The target is a DUF2268 domain-containing protein from Candidatus Saccharibacteria.

Target sequence: MNKVNILLTEANGNLSDKRKMIMDAVRAAEEYAFPKLKIDWDIDVLVTNRVPMIIPENGAGGYTFSADFIRINIDDNKATRNLISETLVHEFCHAARWGKNDEWGNSLFNGLIFEGLACTLEADFVKNKSEKSLFIKTVLERSDDENKKILNLIQNKLDANEYNYNEIFFNGNDELPRWSGYSLGYYLVKKYLEKTNKKIEDAFADKYAEFKIVL

Starting nanobody, numbered sequentially along the chain: EVQLLESGGGEVQPGGSLRLSCAASGFTVSEYIMSWYRQAPGKQREWVSTIIFDGFKVYAESVKGRFTISRDNAKNTLYLQMSSLRAEDTAVYYCAKQSRTASSFGIGVLSWGQGTLVTVKP

Predicted starting complex, target first:
């Protein structure tokens, strides 16, 4: 039977009173994502407060190492059940894509689509919830016109294999707002789903070249 | 200027060992996610192993127990110790500097090395 194996770093004692909340969060994300993405293999999810790779306002961050291994980093003073679940749903989309699509390429465009697909699933997961991360609210609230401006600023770099990931995807700069790569990726995937009349569960593993129809 | 220079590749018999090195300049390896990738002829580049700034290490299933990633912060160098080598380990091996904020392997690679060839004889 395919399942999520949940692993916690417990030696320092800081997660012991949060074990049930963490387990419940992981199970909620699994219950949502596995049937939707048709994940038919086991995934190890390591939850730890020992790695400071988080979005500070969420108290959580994720990293997908492979189709079958994800780490969720948390600030154990800030993270909530719902924010952990939301973060993990984002990462399950990454893992599912790696498990079903062996295409790789480090172009900016591919990074936009990769993260845009994950943001699309994350947004669907939280659409009826009162608690949403600042991250996904920012992605959802950024207008089409704002995303078109972001695209215009970076369109000559879309095929670049080396680019400032931190600036484009996280920090922004004088011209790019915070999380520009995520919101633009979300916008481009939205346009693709509209043009192809597909749902996310039918598109999350499509080849990168197919998404170029939205440019 | 950022540079990543791999060395240590070569030919080896099945069951043999090699140690790959990646000398870094222009940045401090301990401040980034550092990874090894490999690309066999006719295949896409695949992830092999990652070490993060706090020393946490993770391995692709195909290399667990056989490969060890490490770094020497004083020499600003990343290593991959390979043992029990098999024919399917034949590939060009790449050192990669990855963004601290990347959400997955293979995304947000800021710099690649030129690669070093490992050939495991049939």
């Amino acid at each position: 039977m395919n399942k999520v194996n949940i692993l916690l770093t417990e030696a320092n004692g800081n997660l012991s009173d949060k074990r049930k909340m963490i387990m419940d969060a992981v199970r909620a994300a699994e219950e949502y994502a596995f049937p939707k993405l048709k994940i038919d293999w086991d995934i190890d999810v390591l939850v730890t407060n020992r790695v400071p790779m988080i979005i500070p306002e969420n108290g959580a961050g994720g990293y997908t190492f492979s189709a079958d291994f994800i780490r969720i980093n948390i600030d154990d003073n800030k993270a909530t059940r719902n924010l952990i679940s939301e973060t993990l749903v984002h990462e399950f989309c990454h893992a599912a894509r790696w498990g079903k699509n062996d295409e790789w390429g480090n172009s900016l465009f591919n990074g936009l689509i990769f993260e845009g697909l994950a943001c699309t699933l994350e947004a669907d997961f939280v659409k009826n919830k009162s608690e949403k991360s600042l991250f996904i609210k920012t992605v959802l609230e950024r207008s089409d016109d704002e995303n078109k401006k972001i695209l215009n600023l970076i369109q000559n770099k879309l095929d670049a294999n080396e680019y400032n990931y931190n600036e484009i995807f996280f920090n922004g700069n004088d011209e790019l707002p915070r999380w520009s790569g995520y919101s633009l990726g979300y916008y481009l995937v939205k346009k693709y789903l509209e043009k192809t009349n597909k749902k996310i569960e039918d598109a999350f593993a499509d080849k990168y070249a197919e998404f170029k129809i939205v440019l | 200027e950022v540079q990543l220079l791999e060395s240590g590749g070569g030919e080896v018999q099945p069951g043999g060992s090699l140690r790959l090195s990646c000398a870094a300049s222009g940045f401090t390896v301990s401040e980034y996610i550092m990874s090894w990738y490999r690309q066999a002829p006719g295949k896409q580049r695949e992830w092999v192993s990652t070490i993060i700034f706090d020393g946490f290490k993770v391995y692709a299933e195909s290399v667990k127990g056989r490969f060890t990633i490490s770094r020497d912060n004083a020499k600003n160098t990343l290593y991959l110790q390979m043992s029990s080598l098999r024919a399917e380990d034949t590939a060009v091996y790449y050192c990669a500097k990855q963004s601290r904020t990347a959400s997955s392997f293979g995304i947000g690679v800021l710099s690649w090395g030129q690669g070093t060839l490992v050939t495991v004889k049939p």

All structures and changes in binding here are computed predictions, unconfirmed by measurement.

Problem: Suppose V58F and S104R go into the binder. What happens to binding?

Solution: Predicted binding decreases, so the starting nanobody remains the working design. Its V58, in CDR2, rests on target F65 and F69. Its S104, in CDR3, lies against target F114 and hydrogen bonds to W98 and the T64 backbone. Both replacements are much larger and may crowd these sites, but the variant cannot be placed reliably on the target.

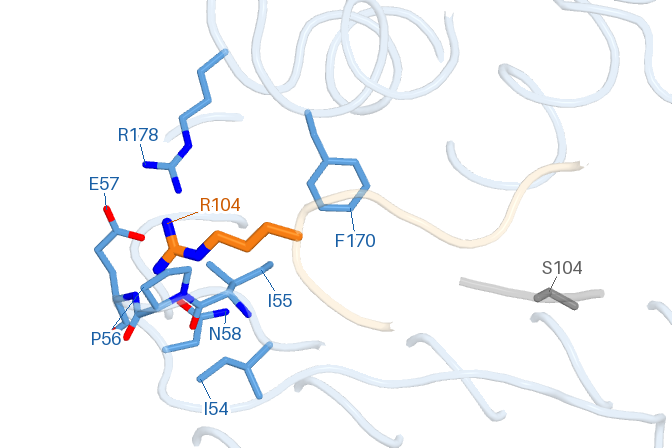
S104R overlaid on the working design's pose, with the old side chain gray, the new one orange and target residues, including E57, F170 and R178, blue. In every panel, a dashed line is a polar contact in that particular model; the text follows the consensus of the predictions, so the two can differ.

Problem: Is the variant with I33V and S99T a poorer binder than the working design?

Solution: Yes, it is predicted to be poorer. I33 in CDR1 touches target Y63, and S99 in CDR3 touches target Y165. Valine shortens the first side chain and threonine adds a branch to the second. Either could spoil a close fit against a tyrosine ring, though the new contacts are uncertain.

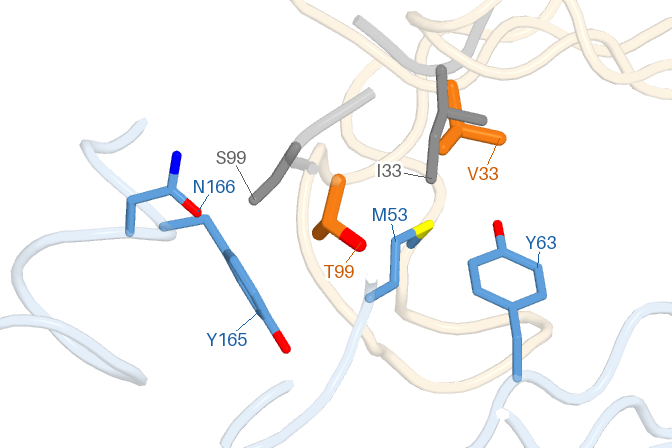
S99T and I33V with target M53, Y63, Y165 and N166.

Problem: Good or bad for binding: T101I?

Solution: Bad, by prediction. T101 in CDR3 hydrogen bonds to target N166 and leans on F170. Isoleucine keeps the branch near the backbone but lacks the hydroxyl, so it may give up that bond without gaining enough packing in return. No dependable model of the complex emerges to check this.

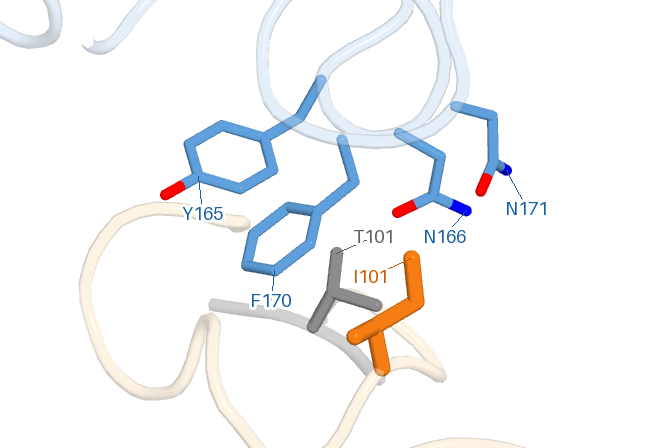
T101I overlaid on the working design's pose, with target Y165, N166 and F170.

Problem: Do D54A and L110Y together favour binding or disfavour it?

Solution: They disfavour it in the prediction. D54 in CDR2 only grazes target R50 and V51, while L110 in CDR3 brushes target E162, Y163 and Y165. The edits remove a charge and add a ring, and the binder's placement becomes uncertain. Such faint contacts do not explain the loss.

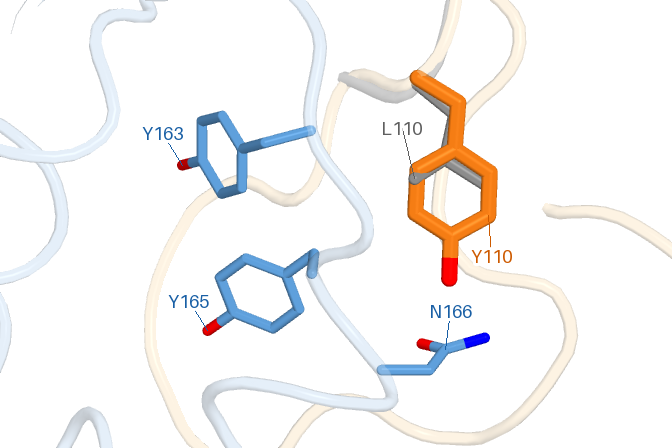
L110Y overlaid on the working design's pose, with target Y163, Y165 and N166.

Problem: What happens to affinity when F56W and I107L are introduced?

Solution: Computed affinity falls. F56 in CDR2 meets target L46, and I107 in CDR3 sits against target F114 and Y165. Both sites stay hydrophobic, which suggests that size or branching matters at one of them at least. The variant's own contacts are unresolved.

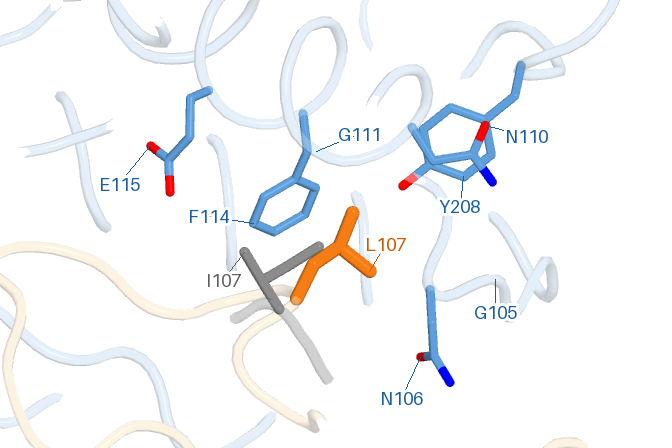
I107L with target N106, G111, F114 and E115.

Problem: Is the variant with T101P and S103G a stronger binder than the working design?

Solution: No, it is predicted to be weaker, with no clear bound arrangement. S103 in CDR3 pairs its backbone with target T64 and hydrogen bonds to H94 and E115. Glycine removes its hydroxyl, while proline removes the one that binder T101 offers target N166. Lost bonds or an altered loop shape could be responsible.

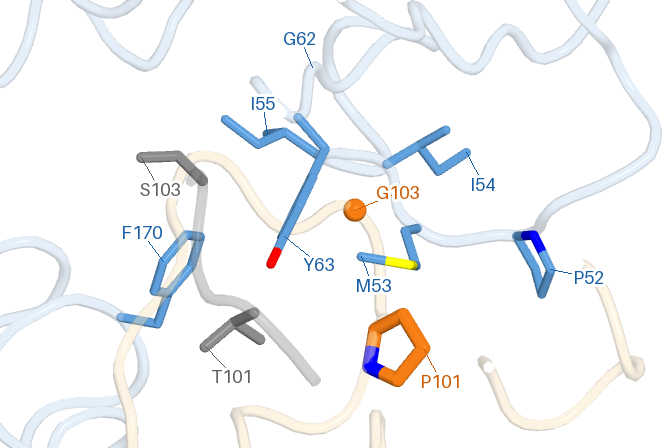
S103G and T101P overlaid on the working design's pose, with target M53, Y63 and F170.

Problem: If F105G and I107R go into CDR3, what happens to binding?

Solution: Modelled binding decreases. Binder F105 lies against target F65, S66 and W98, and its backbone bonds to Y63 and T64. Glycine removes the ring and loosens the loop, while arginine brings a charge to where I107 meets target F114 and Y165. Either could hurt, and the complex is too uncertain to tell which.

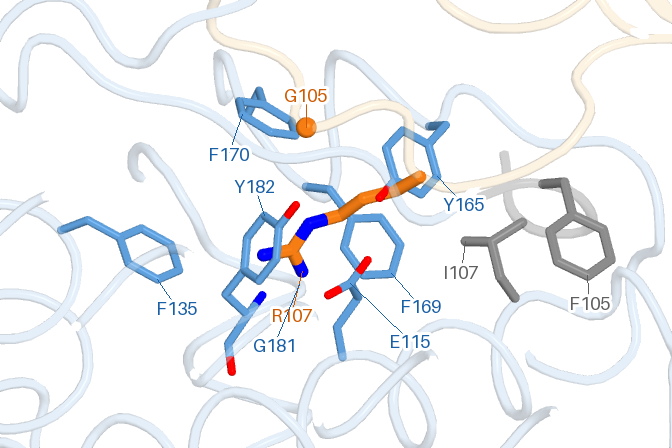
I107R and F105G overlaid on the working design's pose, with target E115, Y165 and F169.

Problem: Is the S99H variant a poorer binder than the working design?

Solution: Yes, it is expected to be poorer. A ring replaces the small serine beside target Y165, and the binder finds no convincing position. Threonine here was also part of a losing variant, so room may be limited.

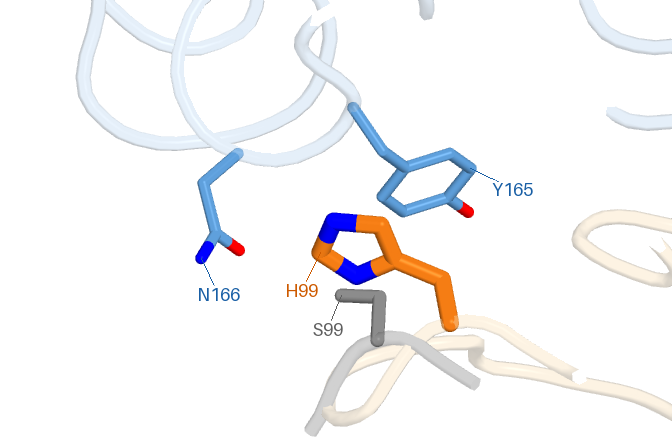
S99H with target Y165 and N166.

Problem: Good or bad for binding: I33R with T101V?

Solution: Bad, as computed. Arginine puts a long, charged side chain where I33 makes a nonpolar contact with target Y63. Valine mimics the shape of binder T101 but cannot make its side-chain bond to target N166. With no trustworthy structure, neither edit can be singled out.

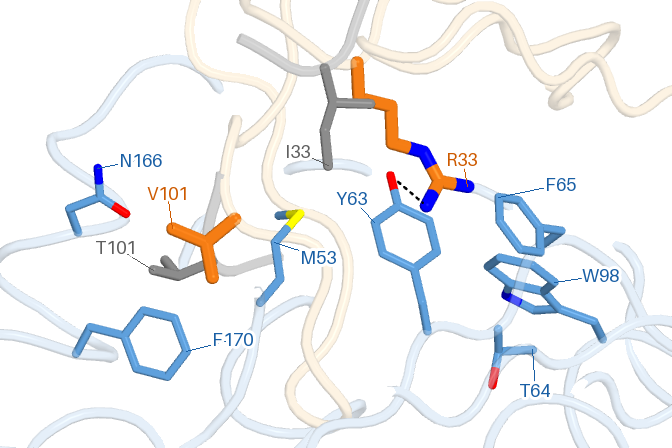
T101V and I33R with target Y63, W98, N166 and F170.

Problem: Does V58K with S103G favour binding or disfavour it?

Solution: The pair is predicted to disfavour it. Lysine brings charge to the site where V58 meets target F65 and F69, and glycine again removes the hydroxyl facing target H94 and E115. The new contacts are unclear, but both variants carrying S103G fare worse, hinting that the serine is useful.

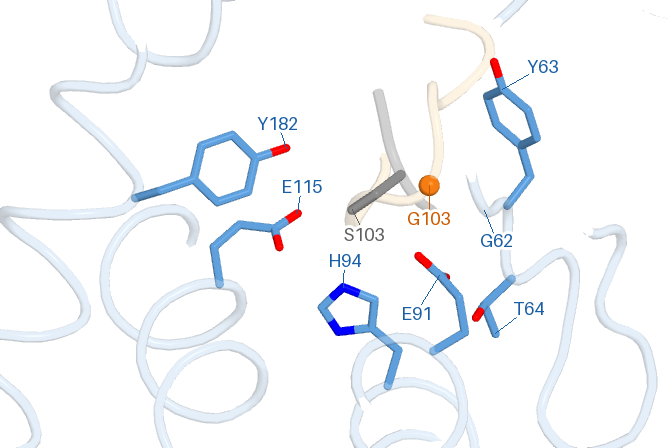
S103G with target T64, E91, H94 and E115.

Problem: What happens to affinity when T101Y and G106R are introduced into CDR3?

Solution: Predicted affinity rises sharply, and this variant becomes the working design. Y101 gives up threonine's hydrogen bond and lies against target N166 and F170. Where G106 offered a backbone bond to target W104, R106 stretches along target W98, W104 and F114 and bonds to the backbone of target N101.

Elsewhere, binder W47 gains contact with target W98 and W104, and binder F53 with target V51. Binder R45 leaves target W104, and the hydrogen bonds from binder S104 to target W98 and from binder F105 to target T64 disappear. Wider coverage of aromatic surface plausibly outweighs these losses, though the credit belongs to the pair.

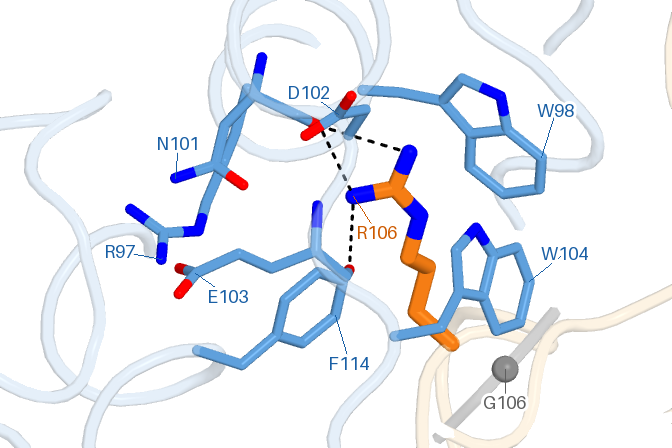
G106R with target W98, N101, W104 and F114.

Problem: Is the G108M variant a stronger binder than the working design?

Solution: No, it is predicted to be far weaker. G108 in CDR3 only skims target Y163 and Y165, yet with methionine the binder cannot be positioned with confidence. The loop may need glycine's backbone freedom, or may have no space for a long side chain.

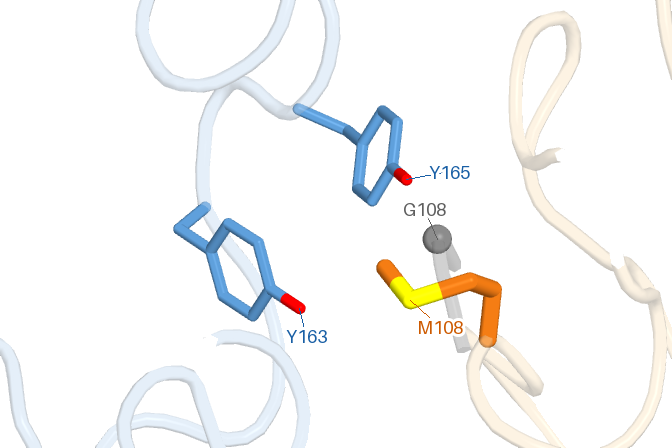
G108M with target Y163 and Y165.

Problem: Suppose V58L and Y101F are introduced. What happens to binding?

Solution: Computed binding decreases. L58 touches target F65 as valine did, and F101 keeps tyrosine's contacts with target N166 and F170. Framework W47, however, loses target W98. The contacts at the edited sites do not reveal whether the larger leucine or the missing hydroxyl is to blame.

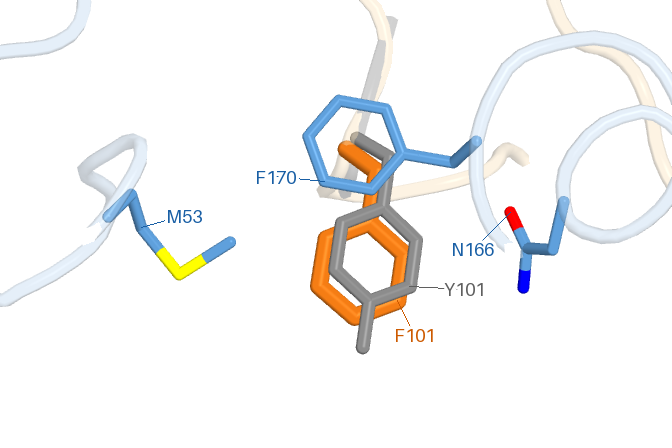
Y101F with target M53, N166 and F170.

Problem: Is the variant with F53V and S111I a poorer binder than the working design?

Solution: No, it is predicted to be about equivalent, and the working design stays as it is. In CDR2, valine loses the contacts that F53 makes with target V51 and M53. In CDR3, S111 hardly reaches target E162, and isoleucine makes no lasting contact. The ring's packing may be dispensable, unless the two edits offset each other.

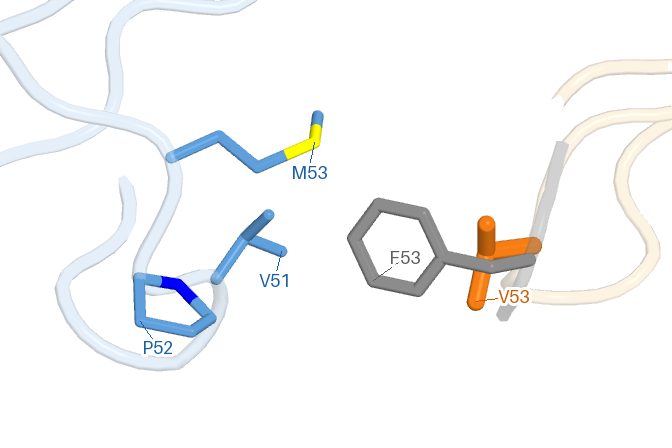
F53V with target V51, P52 and M53.

Problem: Good or bad for binding: F105P?

Solution: Very good, by prediction, and the edit joins the working design. Phenylalanine touches target Y63, F65, W98 and W104, whereas proline here keeps only Y63 and W98. Around it, binder I52 gains target Y63 and binder I107 gains target G111 and F169, while binder A102 loses target Y165.

Proline restricts the backbone, so it may hold CDR3 in a shape that seats its neighbours better. It cannot donate a backbone hydrogen bond, but this position had already lost its bond to target T64, so that may cost little.

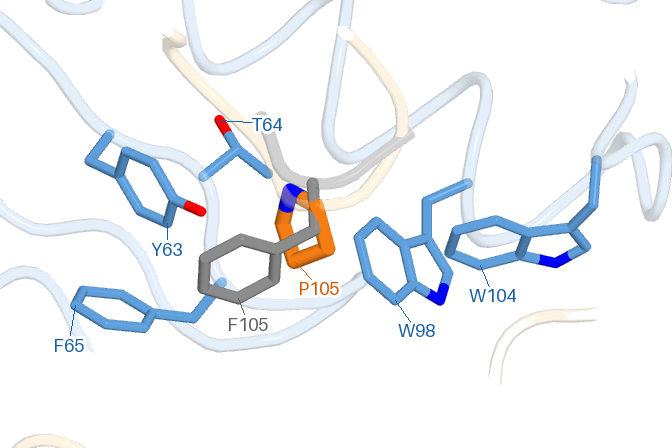
F105P with target Y63, F65, W98 and W104.

Problem: Do I52F and S104H together favour binding or disfavour it?

Solution: They strongly disfavour it in the model. F52 in CDR2 touches target Y63 and F65, as isoleucine did. H104 presses on target T64, W98 and F114 but loses serine's bond to the T64 backbone. Binder F53 also loses target M53, binder R106 loses target F114, and a salt bridge from binder D54 to target R71 breaks. Added bulk may shift both loops, at a cost that new contacts from binder A102 and W112 do not repay.

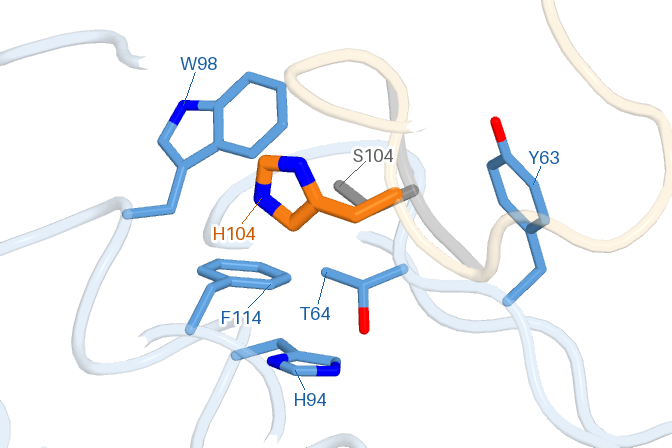
S104H with target T64, H94, W98 and F114.

Problem: What happens to affinity when S103W and V109I are introduced into CDR3?

Solution: Predicted affinity falls. W103 keeps the backbone pairing with target T64, reaches I55, G62, T87, H90 and E91, and bonds to Y182, but loses serine's bond to target E115. Binder position 109 stays at the fringe, and framework W112 gains contact with target E162. The extra packing may not make up for leaving a charged group without its hydrogen-bond partner, although V109I could also contribute.

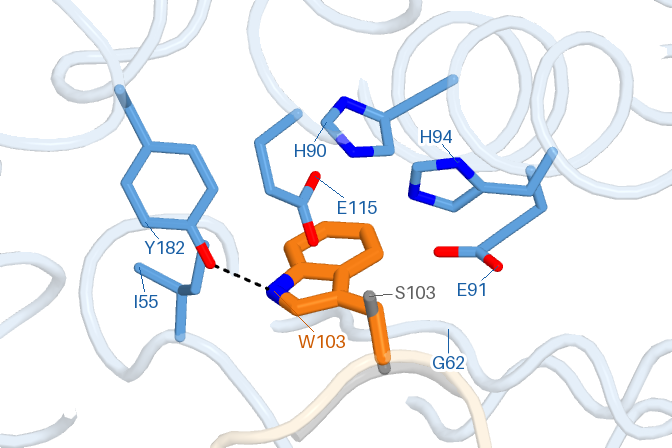
S103W with target I55, H90, E91, E115 and Y182.

Problem: Is the variant with I52T and R106S a stronger binder than the working design?

Solution: Yes, it is predicted to be stronger, and both edits are kept. T52 retains the contacts with target Y63 and F65. S106 touches only target W104, giving up arginine's contacts with W98 and F114 and its bonds to the backbone of target N101 and E103. Binder I107 and L110 also lose some packing.

In exchange, framework Y37 meets target N106, framework Q44 meets target G105, and framework R45 pairs backbones with target N106. The smaller side chains may let the framework settle closer, though the two edits cannot be separated.

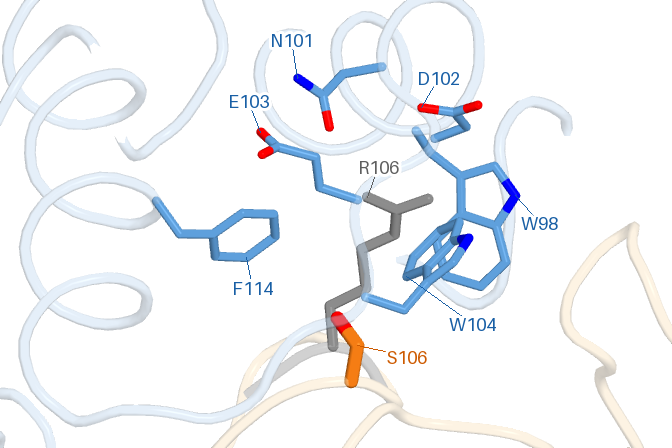
R106S with target W98, N101, E103, W104 and F114.

The best design overall carries I52T, T101Y, F105P and G106S relative to the start, and is predicted to bind far better than it.

Final sequence: EVQLLESGGGEVQPGGSLRLSCAASGFTVSEYIMSWYRQAPGKQREWVSTITFDGFKVYAESVKGRFTISRDNAKNTLYLQMSSLRAEDTAVYYCAKQSRYASSPSIGVLSWGQGTLVTVKP

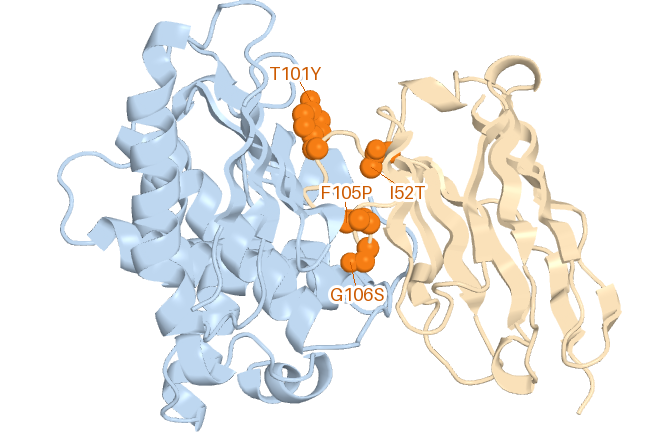
The whole final complex, with the target pale blue, the binder pale orange and the side chains that differ from the start as orange spheres.

For this target, the predictions favour a CDR3 that combines small polar anchors with packing against aromatic residues. Serine suits binder positions 103 and 104, where both bond to the backbone of target T64 and S103 also reaches target H94 and E115. Around them, the favoured residues are tyrosine at 101 against target F170, proline at 105 against target Y63, F65 and W98, and isoleucine at 107 against target F114. Only the proline's benefit is shown by a single edit. Serine at 99 and glycine at 108 fare better than the larger residues tried, while serine at 106, paired with threonine at 52, outdoes arginine paired with isoleucine.

Outside CDR3, binder I33, T52, F56 and V58 cover the target's Y63, F65 and F69 patch with uncharged side chains, and binder D54 pairs with target R71. The framework shares the load: Y37, residues 44 to 47 and W112 meet the target's loop from W104 to N106.

The predictions discourage isoleucine at 101 and added bulk at 99 or 108. On the weaker evidence of paired edits, they also discourage larger residues at 52, 58 or 104, glycine or tryptophan at 103, and positive charge at 33, 58 or 107. They favour side chains that let the whole binder sit well, even when those side chains touch less of the target themselves.